The target was an Asp/Glu racemase from Cohaesibacter: MSFSFLHSANSNIALFSKALEGAGVEPQQHVVRNDLLLEVTAKGQIDAPLSEAISAAITTTAKDVDLVLLTCSSLSPVADTLKADGVPVERTDGLLARAVLGDALAKGEGSKLVILVAAPTTTGLTRSLFERCRAEMGADRVPLEVELLPNVWDIFLSGDVEGYKSALTKALDRFLATSDASHIALGQASMGPALDGCSDPKAAAVWTVAGATRDFLTASDQAL

The starting binder was a 118-residue nanobody: QVQLVESGGGLVRPGGSLRLSCAASGSISNIRKMGWYRQAPGKQRELVARIASPEFIKYADSVKGRFTISRDNAKNAVYLQMNSLKPEDTAVYYCNALEFLFGPIHYWGQGTQVTVSS

Structure prediction before any mutation:
């Protein structure tokens, strides 16, 4: 199966390339559309012209591959519409949602899922995604919370990748120190690298978009 | 589980035409693509055509312009119209469905024989 990534940030090229090291799979392309992320951030919503531009980016990227993996949570509502219309696209935060909810459901009693987000524009979108996936999987008994880590997203948008990572590491360590959740997921791909700097031992069990994407891509022929 | 049932194979002269059909049943809600693969004796199974929707189709180079794939989502069926058939098209043709739930998972039909012979 051939696939390509559609990113909203150049930093995601290295992020997903690192996640796929030694996996035996490679994308045909990494397509980056930072302009689309900046526009959704400036508008605070996806209006009709922006929806058309995102749709065109997805469909163009999908022409030469079996699957496009959209790595930006903020753009992903357009992917949901296109997927329903038969476009071969998957949102990578959806891969995460199915993976972590499946594990939480299998754990049974005492499971509790918290999803952390960095971008204010994604809190509602992430909740909707995870609640929909929870219902579809019959996992409604799994308590689910979405929490925004404030004051970090502007650092990401400025292109200061190391500053974003450092600020997130501090916020994650503070969250991990007091959390009683059985499952903790980072709702945005950009958040994953911050775990490298965390001192809390619970950081090793945190679920990431890039990790779930690797697991999806490597799980293929094993089920047959 | 997904079950795939092929039909429409047979014997045809070079330059002739055949239409293959495949119907999917079972747990089909997560099937994103359907298609056809073929395997000649002593050769590896190869992609012939795959479809997600009318705008997202892939053909093997050897069949472009001669074969047409289509999909009927209401019937959960995929079709392969094979025109201008050549002896090198002789193979067992397998229906394939591709699921995207926890991974890209392939389901296979039992196959239908296509023989192109003088």
């Amino acid at each position: 199966m051939s696939f390509s990534f559609l990113h909203s940030a150049n930093s995601n090229i290295a992020l997903f390339s690192k996640a796929l090291e030694g996996a035996g799979v490679e994308p045909q392309q990494h397509v980056v559309r930072n302009d689309l992320l900046l526009e959704v951030t400036a508008k605070g919503q996806i209006d009709a012209p922006l929806s058309e531009a995102i749709s065109a980016a997805i469909t163009t990227t999908a022409k030469d591959v079996d699957l496009v993996l959209l790595t930006c949570s903020s753009l992903s509502p357009v992917a949901d519409t296109l997927k329903a219309d038969g476009v071969p696209v998957e949102r990578t935060d959806g891969l995460l949602a199915r993976a972590v909810l499946g594990d939480a459901l299998a754990k049974g009693e005492g499971s509790k899922l918290v999803i952390l987000v960095a971008a204010p524009t994604t809190t509602g979108l992430t909740r909707s995604l995870f609640e929909r996936c929870r219902a579809e999987m019959g996992a409604d008994r799994v308590p689910l919370e979405v929490e925004l880590l404030p004051n970090v997203w502007d650092i990401f948008l400025s292109g200061d990748v190391e500053g974003y990572k450092s600020a997130l590491t501090k916020a994650l360590d503070r969250f991990l120190a007091t959390s009683d959740a059985s499952h903790i997921a980072l709702g945005q791909a950009s958040m994953g690298p911050a775990l490298d700097g965390c001192s809390d031992p619970k950081a090793a069990a945190v679920w990431t978009v890039a990790g779930a994407t690797r697991d999806f891509l490597t799980a293929s022929d094993q089920a047959l | 589980q997904v079950q795939l049932v092929e039909s429409g194979g047979g014997l045809v002269r070079p330059g002739g035409s055949l239409r293959l059909s495949c119907a999917a049943s079972g747990s089909i809600s997560n099937i994103r693509k359907m298609g056809w693969y073929r395997q000649a004796p002593g050769k590896q199974r190869e992609l012939v055509a795959r479809i997600a929707s009318p705008e997202f189709i892939k053909y093997a180079d050897s069949v472009k312009g001669r074969f047409t794939i289509s999909r009927d989502n209401a019937k959960n069926a995929v079709y392969l119209q094979m025109n201008s058939l050549k002896p090198e098209d002789t193979a067992v043709y397998y229906c394939n469905a591709l699921e995207f739930l926890f991974g890209p998972i392939h389901y296979w039909g039992q196959g239908t024989q296509v023989t192109v012979s003088s």

The site on the target combined two acidic residues, Asp66 and Glu90, a loop around Pro88, a helical patch at Arg98 and Met137, and a hydrophobic surface including Met1, Leu67 and Phe216. Residues below belong to the nanobody unless marked as the target's, and numbering runs sequentially along each chain rather than by an antibody scheme. All structures and outcomes were predictions from a structural model, plausible but untested by experiment. Each mutant was built on, and compared with, the best design so far, called the incumbent.

The first mutant combined Ala52 to Ser with Ser53 to Lys, and next to the starting design it was predicted to bind far worse. Both small CDR2 residues had grazed the target loop at Gly86. The mutant could not be placed reliably, so neither substitution could be singled out.

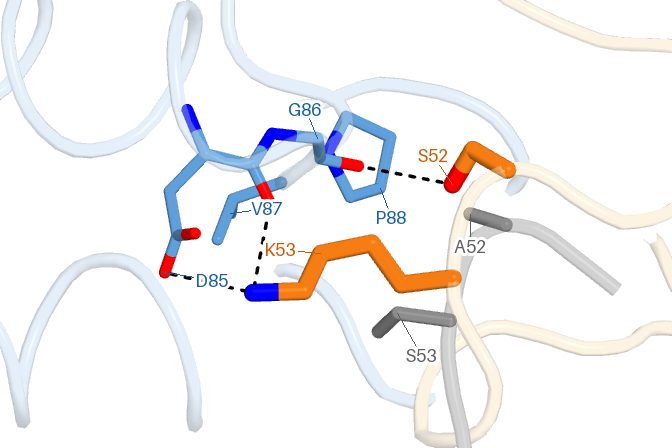
Ala52 to Ser and Ser53 to Lys beside target Asp85 through Pro88, with old side chains gray, new ones orange and target residues blue. Dashes in these pictures mark polar contacts in a single prediction; some don't hold up in repeat predictions, and the text doesn't count them.

Introduced into the starting design, Arg32 to Trp produced a large loss in predicted binding. This CDR1 arginine, despite lying against the target's like-charged Lys83, had formed a salt bridge with target Glu90 and hydrogen bonds to the backbone of target Val87 and Val89. No dependable binding mode remained, probably because tryptophan lacked arginine's charge and multiple hydrogen-bond donors.

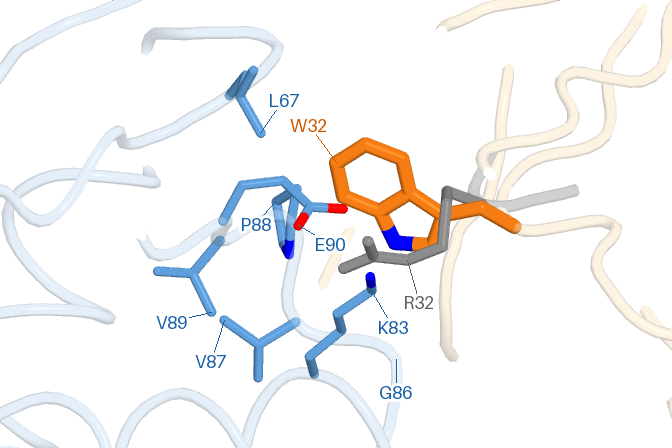
Arg32 to Trp near target Lys83, Val87, Val89 and Glu90.

For Leu101 to Phe, the computed comparison with the starting design came out better. The leucine, in CDR3, had hydrogen-bonded through its backbone to target Arg98. Phenylalanine kept that bond and added packing against target Arg98 and Met137, suggesting that its broad ring covered surface the leucine had missed. This mutant became the incumbent.

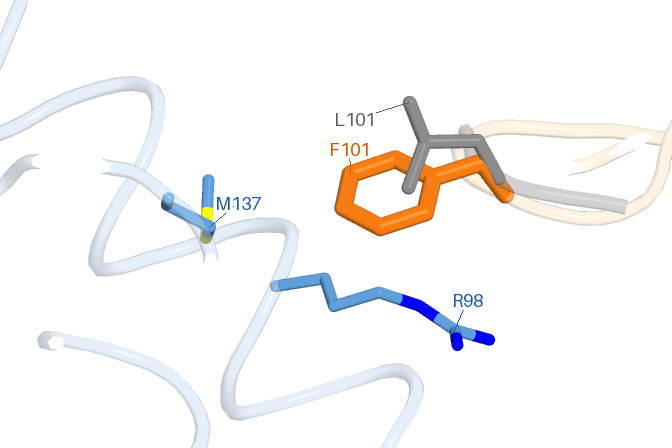
Leu101 to Phe beside target Arg98 and Met137.

Our model suggested that Lys33 to Leu with Phe102 to Leu enhanced recognition of the target. In CDR1, Leu33 still lay against target Asp66, but gave up the lysine's salt bridge and hydrogen bond there, along with contact to target Pro88. In CDR3, Leu102 kept target Arg98 and lost target Met137. Meanwhile Arg50 settled against target Asp66 and Ala52 against target Pro88, so a closer CDR2 fit may have outweighed the losses. Both substitutions were carried forward.

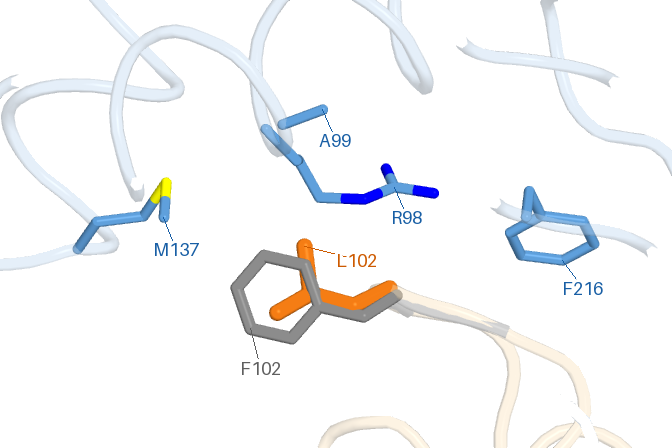
Phe102 to Leu near target Arg98, Ala99, Met137 and Phe216.

The predicted consequence of Phe101 to Gly was greatly weakened binding. Glycine lost both the hydrogen bond to target Arg98 and the ring's packing, and only brushed target Phe216. Neighbouring Phe100 also parted from target Glu90. Since leucine and phenylalanine had both supported the backbone bond, a substantial side chain probably helped hold the loop in shape.

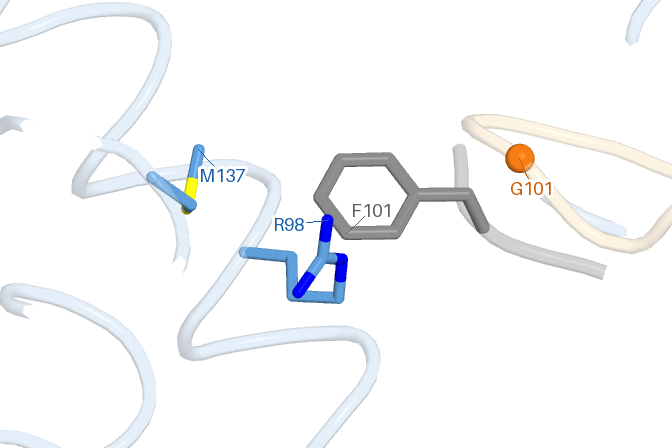
Phe101 to Gly beside target Arg98 and Met137.

Against the target, Arg32 to Ala with Phe56 to Tyr made for a far worse predicted binder. The model found no convincing complex. Alanine could not supply the arginine's polar bonds, while tyrosine added a hydroxyl to a CDR2 ring that had nestled among target Thr59, Ala62, Lys63, Val87 and Pro88. Either change could have been responsible.

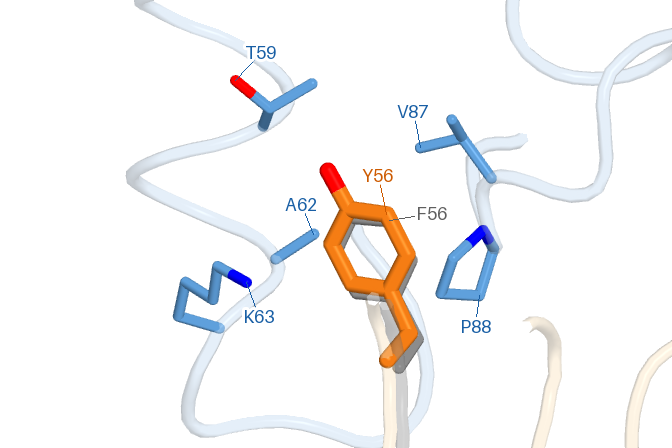
Phe56 to Tyr among target Thr59, Ala62, Lys63, Val87 and Pro88.

Next to the incumbent, the mutant carrying Pro104 to Gly and Tyr107 to Lys was expected to bind far worse. Within CDR3, Pro104 had rested on target Met1 and Phe216, whereas Tyr107 had made no lasting contact. The mutant's placement was uncertain. Trading a rigid ring for flexible glycine plausibly loosened the loop, although the lysine may have contributed.

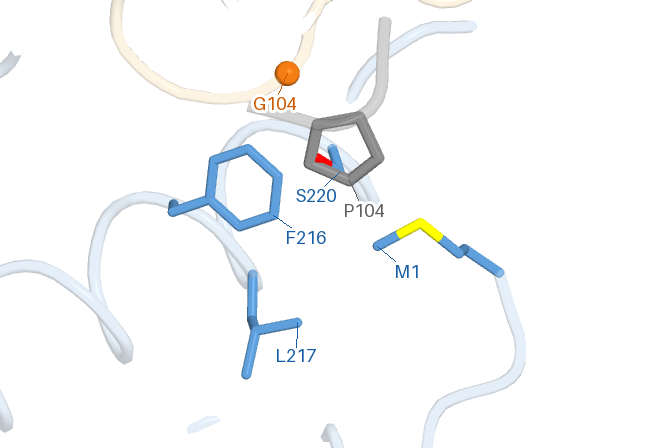
Pro104 to Gly near target Met1 and Phe216.

Introduced into the incumbent, Gly103 to Met produced a loss in modelled binding. The CDR3 glycine had skimmed target Phe216 and Ala219, and methionine packed against the latter. That added contact did not explain the decline; perhaps the loop accommodated a long side chain poorly.

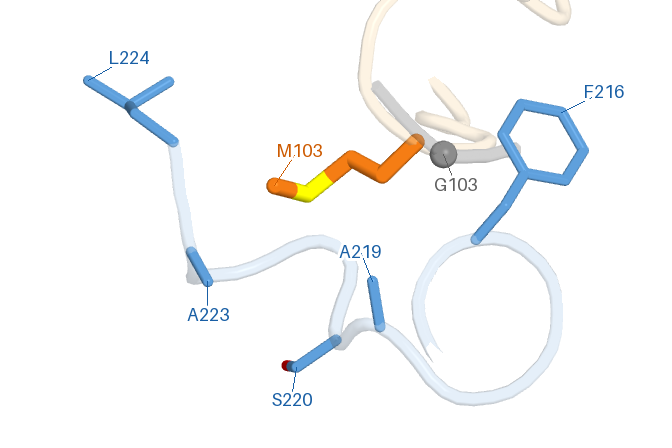
Gly103 to Met near target Phe216 and Ala219.

For Glu55 to Pro with Gly103 to Ala, the computed comparison with the incumbent came out better. Position 55 made no persistent contact before or after, and Ala103 touched target Phe216 and Ala219 as lightly as glycine had. Ser53, however, gained a hydrogen bond to the backbone of target Gly86. Both substitutions restricted backbone freedom and may have steadied their loops, though their shares could not be separated. Both were kept.

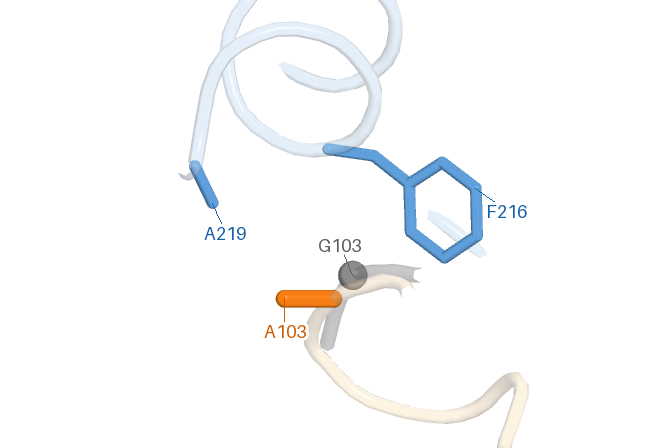
Gly103 to Ala beside target Phe216 and Ala219.

Our model suggested that Pro104 to Asp severely hindered recognition of the target. No trustworthy arrangement replaced the proline's contacts with target Met1 and Phe216. Burying a carboxylate against such nonpolar side chains would likely have been costly, as would losing proline's rigidity.

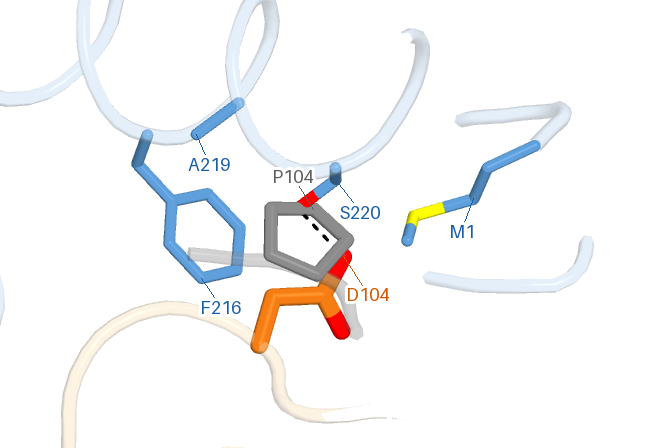
Pro104 to Asp near target Met1 and Phe216.

The predicted consequence of Ala52 to Gly with Pro104 to Ile was much weaker binding. Gly52 lost the methyl group that had met target Pro88. Ile104 retained the proline's partners, reached target Leu217 and made a backbone hydrogen bond with target Phe216, yet Phe100 lost target Met1. The local gains apparently failed to repay the disturbance elsewhere.

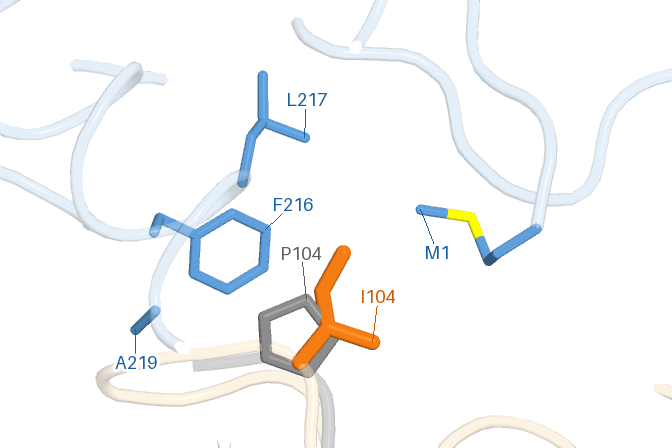
Pro104 to Ile near target Met1, Phe216 and Leu217.

Against the target, Arg50 to Gln with Pro104 to Leu made for a far worse binder in the model. Glutamine gave up the salt bridge from CDR2 to target Asp66, although Lys58 formed one instead. Leu104 kept the proline's contacts, but Phe100 again lost target Met1. This echo of the isoleucine mutant hinted that proline helped position the rest of CDR3, though neither mutant isolated that effect.

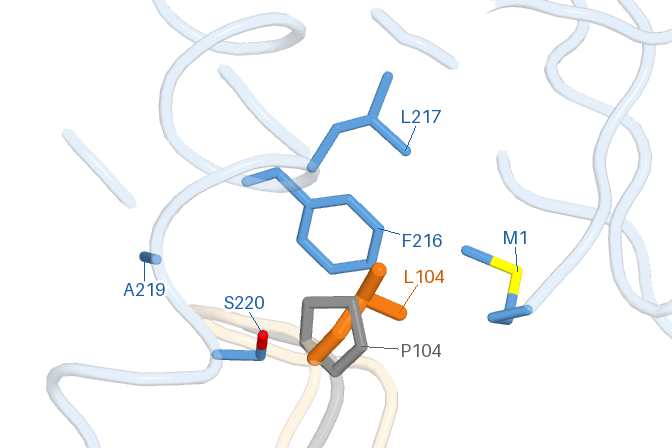
Pro104 to Leu near target Met1, Phe216 and Leu217.

Next to the incumbent, the mutant with Ser53 to Phe and Phe100 to Ile was predicted to bind worse. Phe53 spread over target Asp85, Gly86 and Val87 but lacked the serine's hydrogen bond, and Ala52 came away from target Pro88. Ile100 held target Leu67, Glu90 and Phe216 without reaching target Met1. Broader packing on the loop seemingly could not offset these losses.

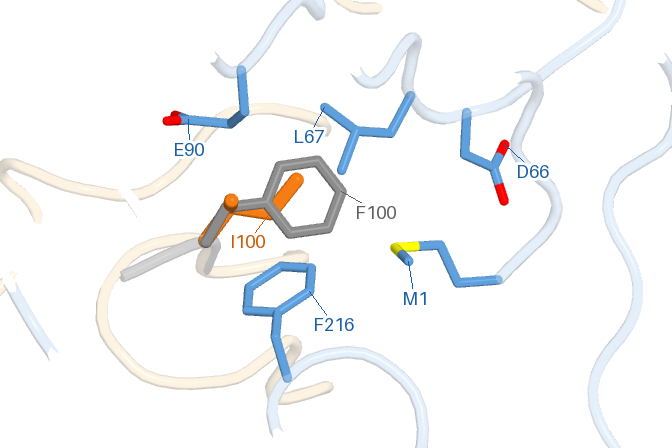
Phe100 to Ile among target Met1, Leu67, Glu90 and Phe216.

Introduced together, Leu33 to Phe and Phe101 to Trp produced a large loss in computed binding. Phe33 reached target Pro88, while Ala52 lost its packing there and Arg50 its packing against target Asp66. Trp101 still covered target Arg98 and Met137, but without the backbone hydrogen bond. The larger rings may have prevented the loops from seating closely.

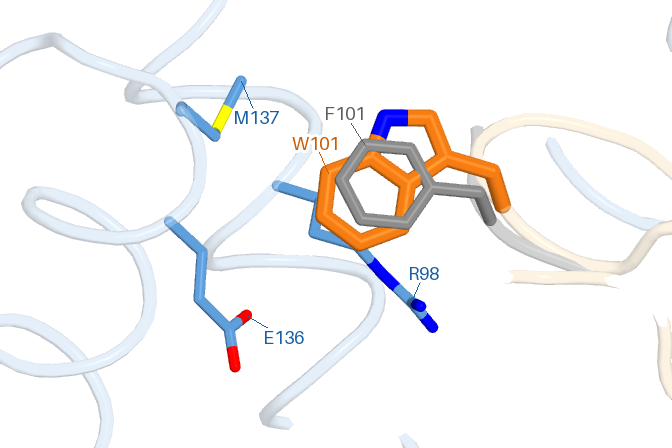
Phe101 to Trp beside target Arg98, Glu136 and Met137.

For Arg50 to Pro with Ser53 to Asn, the prediction came out far worse than for the incumbent. The original residues had bonded to target Asp66 and Gly86, respectively, and the mutant had no well-defined position on the target. Proline removed a charge and may have distorted the start of CDR2; asparagine's part remained unclear.

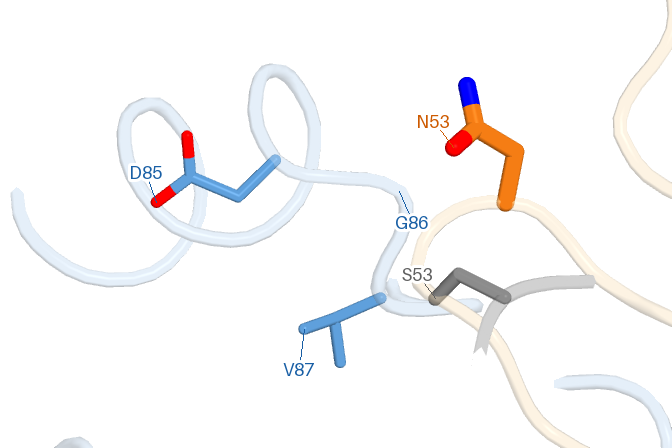
Ser53 to Asn, overlaid on the incumbent's pose, beside target Asp85, Gly86 and Val87.

Our model suggested that Arg32 to Asn with Ala103 to Trp strongly hindered recognition. The short, neutral asparagine only grazed target Lys83 and Glu90, losing the salt bridge and the hydrogen bonds to the target backbone. Trp103 leaned on target Ala219 and Leu224, but as with methionine, added contact at this position came with no overall benefit.

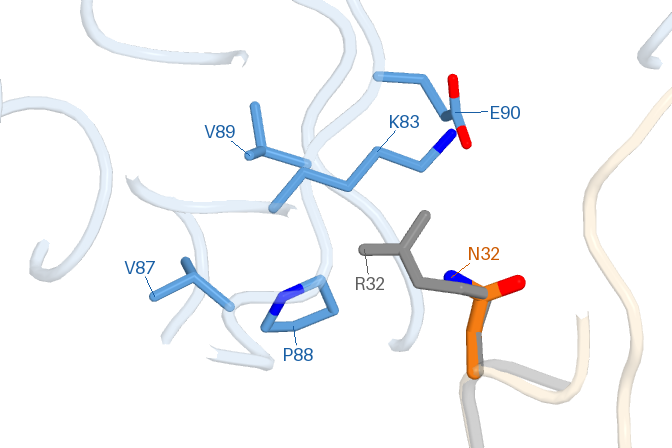
Arg32 to Asn near target Lys83, Val87, Val89 and Glu90.

The best design therefore carried Lys33 to Leu, Glu55 to Pro, Leu101 to Phe, Phe102 to Leu and Gly103 to Ala. It had a confidently modelled interface and was predicted to bind far better than the start.

Its sequence was: QVQLVESGGGLVRPGGSLRLSCAASGSISNIRLMGWYRQAPGKQRELVARIASPPFIKYADSVKGRFTISRDNAKNAVYLQMNSLKPEDTAVYYCNALEFFLAPIHYWGQGTQVTVSS

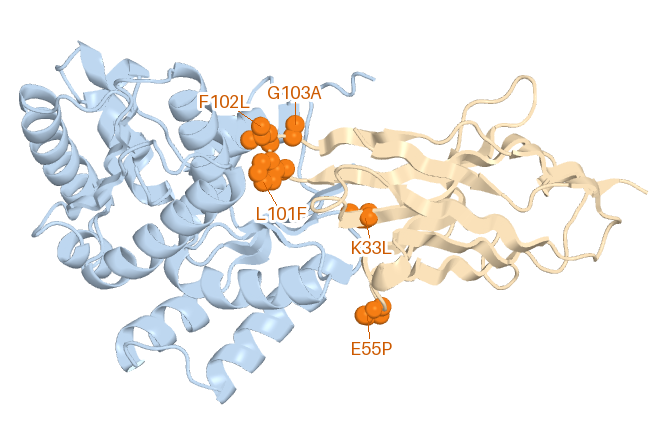
The final complex, with the target pale blue, the binder pale orange and side chains that differ from the start as orange spheres.

Overall, the predictions favored arginines at 32 and 50, facing target Glu90 and Asp66, and small residues, Ala52 and Ser53, against the target loop from Gly86 to Pro88. Phenylalanines carried much of the packing: position 56 near target Ala62 and Pro88, 100 on target Met1, Leu67 and Phe216, and 101 on target Arg98 and Met137, the only gain traced to a single substitution. Proline was preferred at 104, while Leu33 with Leu102, and Pro55 with Ala103, were favored as pairs. The predictions argued against replacing either arginine or Pro104, stripping the side chain from 101, adding bulk at 103, or enlarging 33 and 101 together.